# Reading a minibinder interface on a Streptomyces carrier domain

The starting design is a minibinder of 67 residues whose three helices sit against its target, a carrier domain-containing protein from Streptomyces. All structures and outcomes here come from computation, with nothing measured in an assay.

Target sequence: MPQPADLASVRAFVERELVDFGAEPDAITDQARLDELEIDSLGVVELTASVKREFGADVPLEALTKDLTVAAVVALIQDAAAA

Starting design: STLTPREERRLARDWKRFVAEARREDGSLSRAELHRRFLEKLRRIRDGGDPDAELAAKSLEFFEGFQ

Backbone model:
């Protein structure tokens, strides 16, 4: 059963996944961009799969560009979960 | 030219399986090296007349165009 996609839950999940994909925990701020966190295209593939599993949210791979901030990623997930 | 949601999930599953199998043979492989090997595998599938050649081509387009 998918988890509720409230802001705190999604933000914590995204941070945990980014750490798993190699981002430095201290660098993960709402304004940090995926490229600044050195998240590669495989990290994006892994993230979308994890988001679908956790929240039932379909975020297209092409929506996750290098210049997105952590806050923008969280917003995309919340929007996808509400659809 | 773009991956469908089902193709995205298959790509993620294939990557996960690839990592698990490669690390069973050599547990010291870095993520960067696994990434390079996975892309090489996809290129062979695209170029080799495999039934999955179209999916491999779409996947490579995503990886090479990632912005």
């Amino acid at each position: 059963m998918p988890q509720p996609a409230d802001l705190a839950s999604v933000r914590a999940f995204v941070e945990r996944e980014l750490v798993d994909f190699g981002a430095e925990p201290d660098a993960i701020t709402d304004q940090a961009r995926l490229d600044e966190l050195e998240i590669d295209s495989l990290g994006v593939v892994e993230l979308t799969a994890s988001v679908k599993r956790e929240f039932g949210a379909d975020v297209p791979l092409e929506a996750l560009t290098k210049d997105l901030t952590v806050a923008a990623v969280v917003a995309l997930i919340q929007d996808a979960a509400a659809a | 030219s773009t991956l469908t949601p089902r193709e995205e999930r298959r790509l993620a599953r294939d990557w996960k399986r690839f990592v698990a199998e490669a690390r069973r043979e050599d547990g010291s492989l870095s993520r960067a090296e696994l990434h390079r090997r996975f892309l090489e595998k996809l290129r062979r599938i695209r170029d080799g007349g495999d039934p999955d050649a179209e999916l491999a081509a779409k996947s490579l387009e995503f990886f090479e165009g990632f912005q």

The binder's L11, W15, H35, F62 and F63 gather on a hydrophobic patch formed by the target's L42, V44, V45 and L61. Binder R31 makes salt bridges with target D40 and E46, while the binder's tail, F66 and Q67, lies against target K66. Each variant is made from and compared with the best design so far, called the template. Mutations always refer to binder positions.

## 1. F63W

In the computational model, does F63W tighten or loosen the complex with the target?

Prediction: It loosens the complex greatly. In helix 3, the template's F63 rests against target S41, L42 and V45. With tryptophan there, the binder cannot be placed reliably, so its new contacts are unknown. The larger double ring may simply not fit.

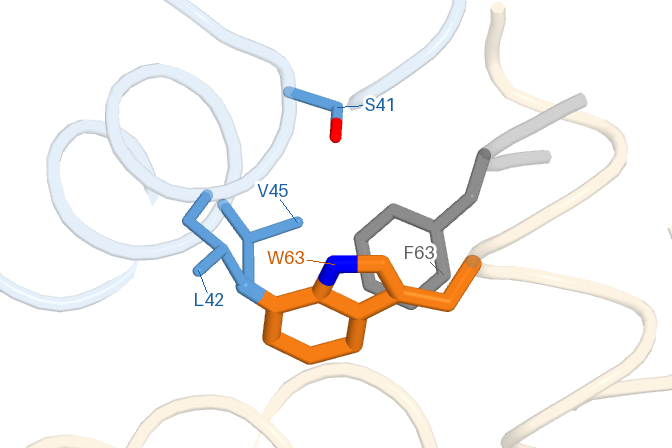
F63W beside target S41, L42 and V45, with the old side chain in gray, the new one in orange and the target's residues in blue. The close-ups each come from a single predicted structure, whose polar contacts are dashed; a bond that most other predictions lack is treated as absent in the text.

## 2. F63L

The bar is a binder at least as good as the template. Does F63L clear it?

Prediction: Yes, and by a wide margin. Leucine keeps the contacts with target S41 and L42, gives up V45, and adds a backbone hydrogen bond to S41. Nearby, binder F66 gains target T65 and binder F62 leaves target S41. The smaller side chain probably lets the backbone settle into hydrogen-bonding range. F63L joins the template.

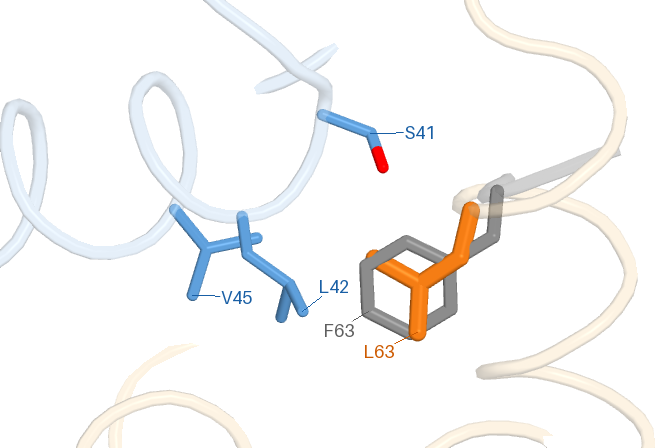
F63L with target S41, L42 and V45.

## 3. L11Y

Following L11Y, how does the binder compare with the template in binding the target?

Prediction: It is expected to bind far worse. Binder L11, in helix 1, meets target V45, whereas the tyrosine variant has no dependable placement on the target. A long ring with a polar hydroxyl may be hard to bury against valine.

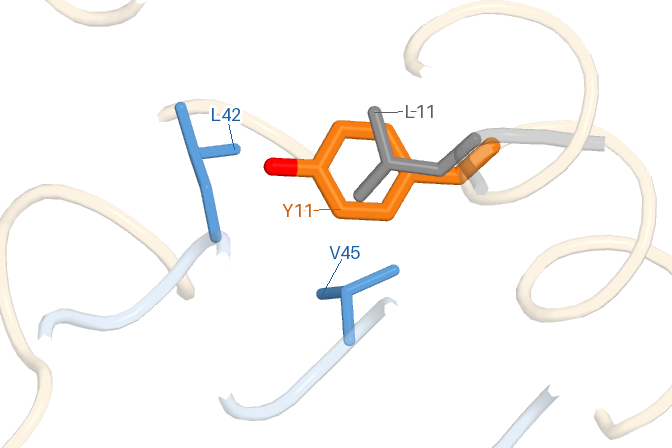
L11Y with target L42 and V45.

## 4. F62R

Does F62R make the modelled complex tighter or looser?

Prediction: Neither; it is about unchanged. Binder F62, in helix 3, touches target V45 and L61. Arginine loses V45 but still lies along L61 and hydrogen bonds to its backbone, while binder R31 picks up target F21. These gains may offset the lost ring. The template keeps F62.

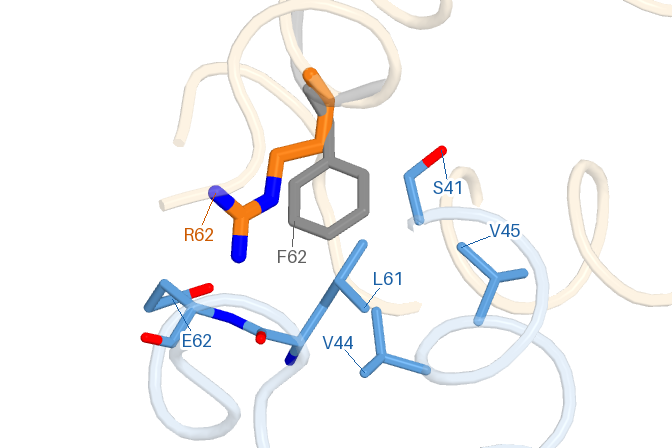
F62R with target S41, V44, V45, L61 and E62.

## 5. F62Y+L63F

Is F62Y+L63F at least as good as the template?

Prediction: No, it falls short. Binder Y62 keeps target L61 and trades V45 for S41. Binder F63 regains target V45 but loses the backbone hydrogen bond to S41. Undoing F63L is a plausible cause, although tyrosine's own effect is not isolated.

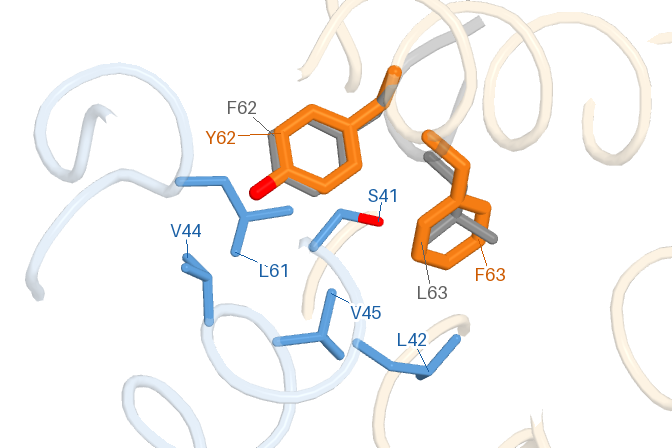
F62Y+L63F with target S41, L42, V44, V45 and L61.

## 6. F66D

With F66D in place, how does binding compare with the template's?

Prediction: Computed binding is far worse. From the binder's tail, F66 spreads across target D40, S41, V44, T65 and K66. Aspartate retains only K66, forming a salt bridge, and binder Q67 loses its backbone hydrogen bond to that lysine. The charge pair seems a poor substitute for the ring's broad packing.

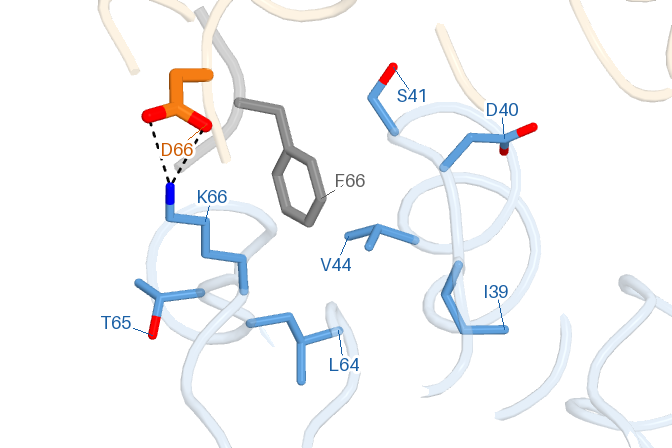
F66D among target residues including D40, S41, V44 and K66.

## 7. F38A

In the model, does F38A strengthen or weaken the complex?

Prediction: It weakens the complex sharply. Binder F38 reaches from helix 2 to target L42, which alanine hardly brushes. A new contact between binder R31 and target F21 does not compensate. Removing the ring probably leaves a cavity, and may also unsettle the binder's own core.

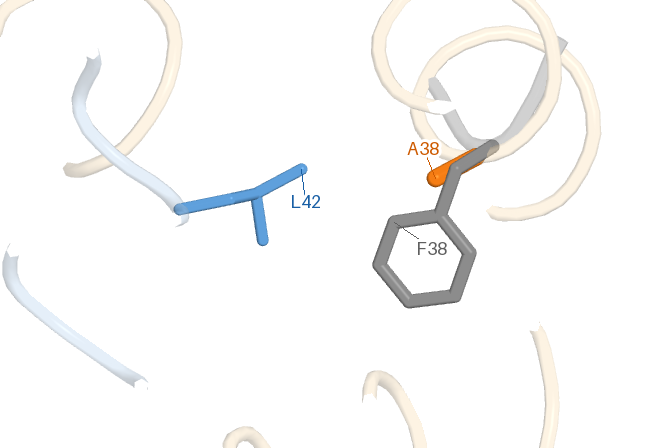
F38A with target L42.

## 8. L11F

Does L11F meet the standard set by the template?

Prediction: No, it falls far below. Where leucine touches only target V45, phenylalanine also reaches L42 and L61, and binder F62 gains target S41. However, binder L63 loses its backbone hydrogen bond to S41. Together with L11Y, this suggests that a ring here crowds the interface, even when it touches more of the target.

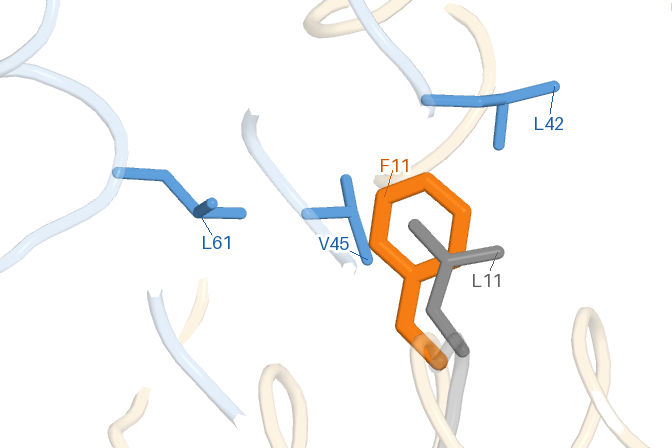
L11F with target L42, V45 and L61.

## 9. F66T

After F66T, how well does the variant bind relative to the template?

Prediction: It binds much worse in the model. Threonine merely grazes target S41, giving up the ring's contacts with D40, V44, T65 and K66. The backbone hydrogen bond between binder Q67 and target K66 disappears again, suggesting that the ring holds the tail in place.

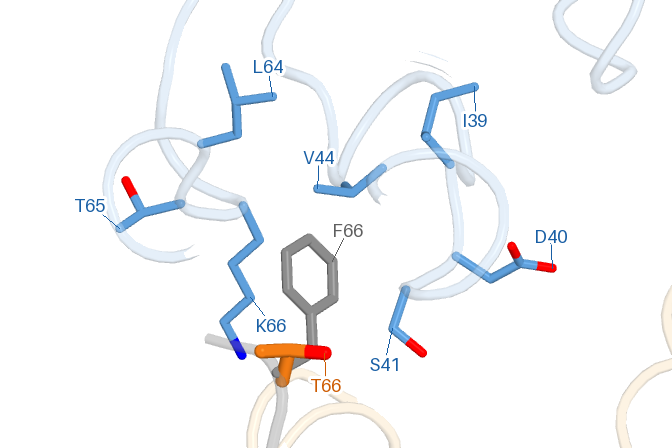
F66T among target residues including S41, V44, T65 and K66.

## 10. A12L+F66A

Does A12L+F66A tighten or loosen the computed complex?

Prediction: It loosens it greatly. In helix 1, binder A12 only skims target V45 and A49, while L12 leans on target E46. Binder A66 makes no lasting contact. The hydrogen bonds from binder E8 and Q67 to the target backbone vanish, as does binder L11's contact with target V45, though binder R31 gains target F21. Losing the ring fits the other results at position 66, but A12L may contribute by displacing helix 1.

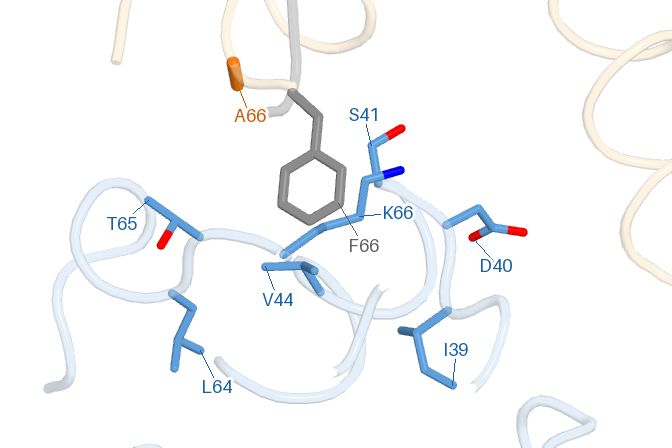
F66A among target residues including D40, S41, V44 and K66.

## 11. E8I

With the template as the bar, does E8I clear it?

Prediction: Yes, and surpasses it. Binder E8, in helix 1, touches target L61 and hydrogen bonds to its backbone, but sits near the like charge of target E62. Isoleucine gives up that bond, keeps L61 and adds target T48. Relief from repulsion and extra nonpolar packing probably outweigh the loss. E8I is carried forward.

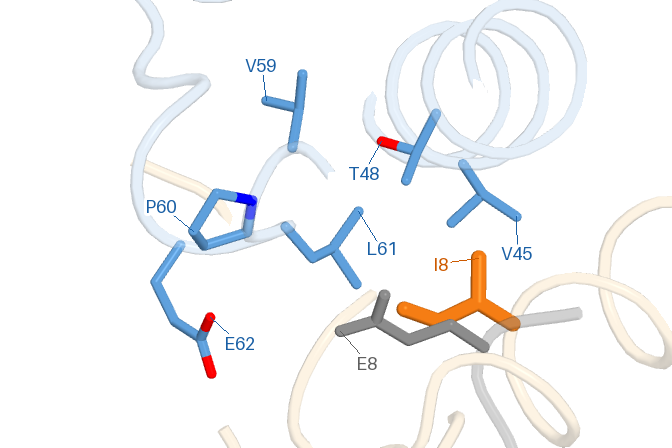
E8I among target residues including T48, L61 and E62.

## 12. F66L

Following F66L, how does the binder measure up to the template?

Prediction: Its modelled binding is far worse. In this template, F66 covers target D40, S41, V44 and K66; leucine holds only S41. Binder H35 also loses target D40, and binder Q67 loses its backbone hydrogen bond. Hydrophobicity alone appears insufficient at a site that suits a broad, flat ring.

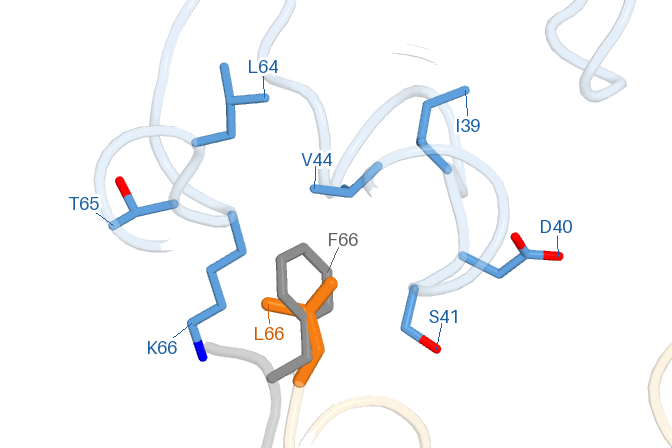
F66L among target residues including D40, S41, V44 and K66.

## 13. Q67F

Is the modelled complex tighter or looser with Q67F?

Prediction: It is looser. Phenylalanine at the binder's last position lies against target I39, D40 and K66, but the backbone-to-backbone hydrogen bond with K66 is gone. Accommodating the ring may pull the main chain out of line, which is one way a side chain can break a bond it takes no part in.

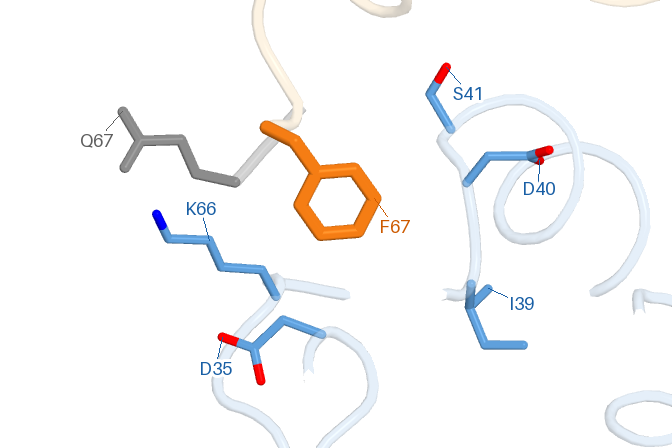
Q67F, with the old binder laid onto the new pose, beside target D35, I39, D40, S41 and K66.

## 14. R9E+F66W

Does R9E+F66W at least equal the template?

Prediction: Yes, and it does better. In helix 1, binder R9 scarcely reaches target A49 and K52, whereas E9 rests against K52, whose positive charge should suit it. Binder W66 keeps phenylalanine's contacts, adds target I39 and T65, and hydrogen bonds to the backbone of target L64. Either mutation could explain the gain, and this variant cannot separate them. Both enter the template.

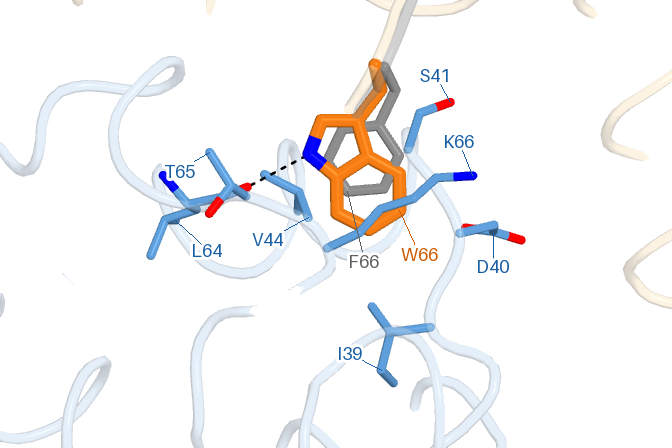
F66W with target I39, D40, S41, V44, L64, T65 and K66.

## 15. W66N

How does the W66N variant compare with the template in binding?

Prediction: It is expected to bind worse. Asparagine reduces tryptophan's wide footprint to a faint touch on target S41. Binder F62 gains S41, but hydrogen bonds are lost between binder H35 and target S41 and between binder Q67 and target K66. A small polar residue seems unable to anchor the tail.

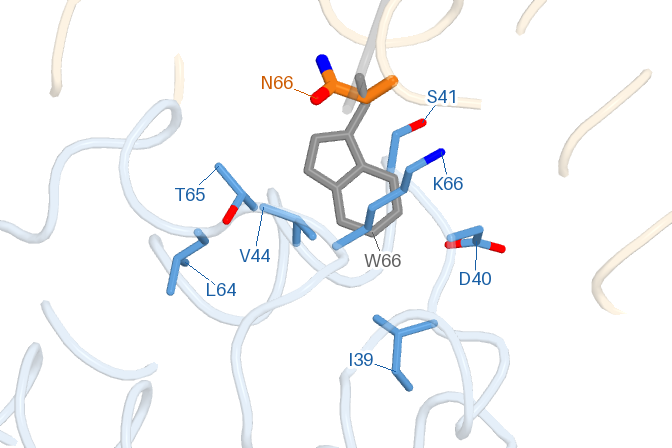
W66N among target residues including S41, V44, L64 and K66.

## 16. T2H

In the model, does T2H tighten or loosen the complex?

Prediction: Neither; the complex stays much the same. In the binder's opening loop, threonine and histidine both make only glancing contact with target E62, so probably little depends on which is present. The template keeps T2.

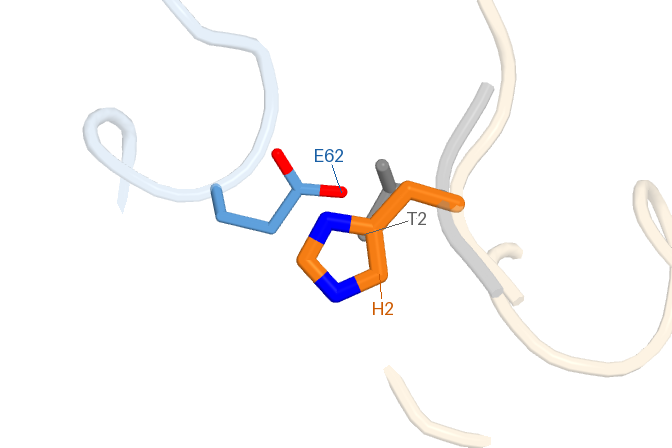
T2H with target E62.

## 17. P5M

Does P5M reach the bar set by the template?

Prediction: Yes, and exceeds it. Near the start of helix 1, binder P5 hardly reaches target D58. Methionine settles against target T48, K52 and D58. Its long, flexible side chain likely extends the interface by covering the carbon-rich portions of these polar residues. P5M joins the template.

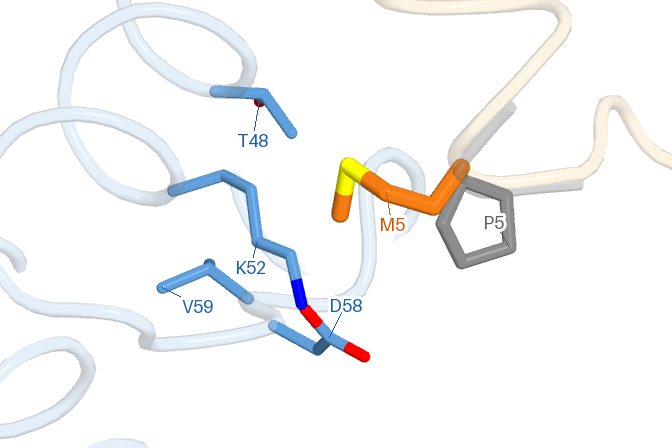
P5M with target T48, K52, D58 and V59.

## 18. W66F

Following W66F, how does binding stand relative to the template?

Prediction: Computed binding is comparable. Phenylalanine keeps target D40, S41, V44 and K66, giving up I39, T65 and the hydrogen bond to L64. Tryptophan's extra contacts therefore seem to add little. This points toward R9E as the source of the gain in variant 14, although the template has since acquired M5. W66 stays.

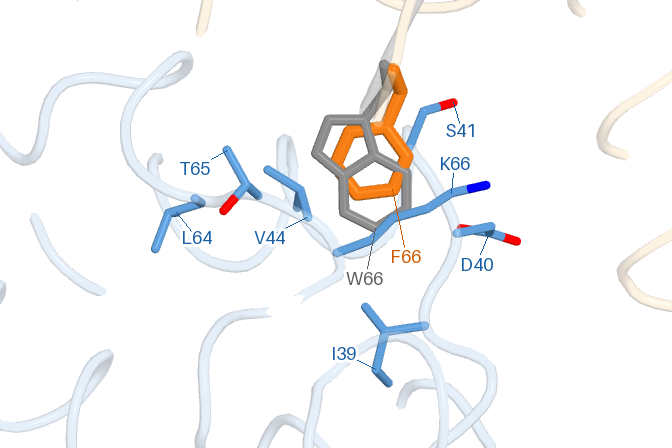
W66F with target I39, D40, S41, V44, L64, T65 and K66.

## The best design

The best design carries P5M+E8I+R9E+F63L+F66W. It is predicted to bind far better than the start, and its interface is modelled with confidence.

Final sequence: STLTMREIERLARDWKRFVAEARREDGSLSRAELHRRFLEKLRRIRDGGDPDAELAAKSLEFLEGWQ

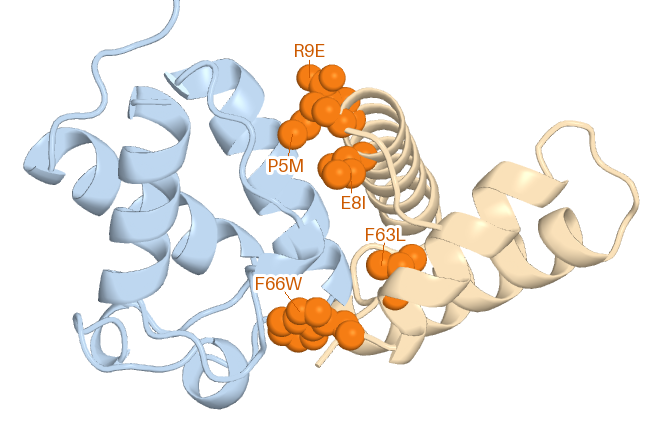
The whole final complex, with the target in pale blue, the binder in pale orange and the side chains that differ from the start as orange spheres.

## What this target wants from a binder

Around target S41, L42 and V45, the predictions favor hydrophobic side chains of well-matched size: leucine at binder positions 11 and 63, and phenylalanine over alanine at 38. Binder position 66 calls for an aromatic ring, phenylalanine or tryptophan, spanning target D40, S41, V44 and K66.

Along binder helix 1, they favor methionine at 5 and isoleucine at 8, both reaching target T48, and probably glutamate at 9 beside target K52. Binder position 62 tolerates arginine, and position 2 histidine. Binder W15, R31 and H35 supply packing and polar bonds around target D40, S41, L42 and E46, though no variant tests their importance.

The predictions argue against aromatic rings at binder positions 11 and 63, and against removing the rings at 38 and 66. They also disfavor extra side-chain contact that costs the backbone hydrogen bond between binder 63 and target S41, or between binder 67 and target K66.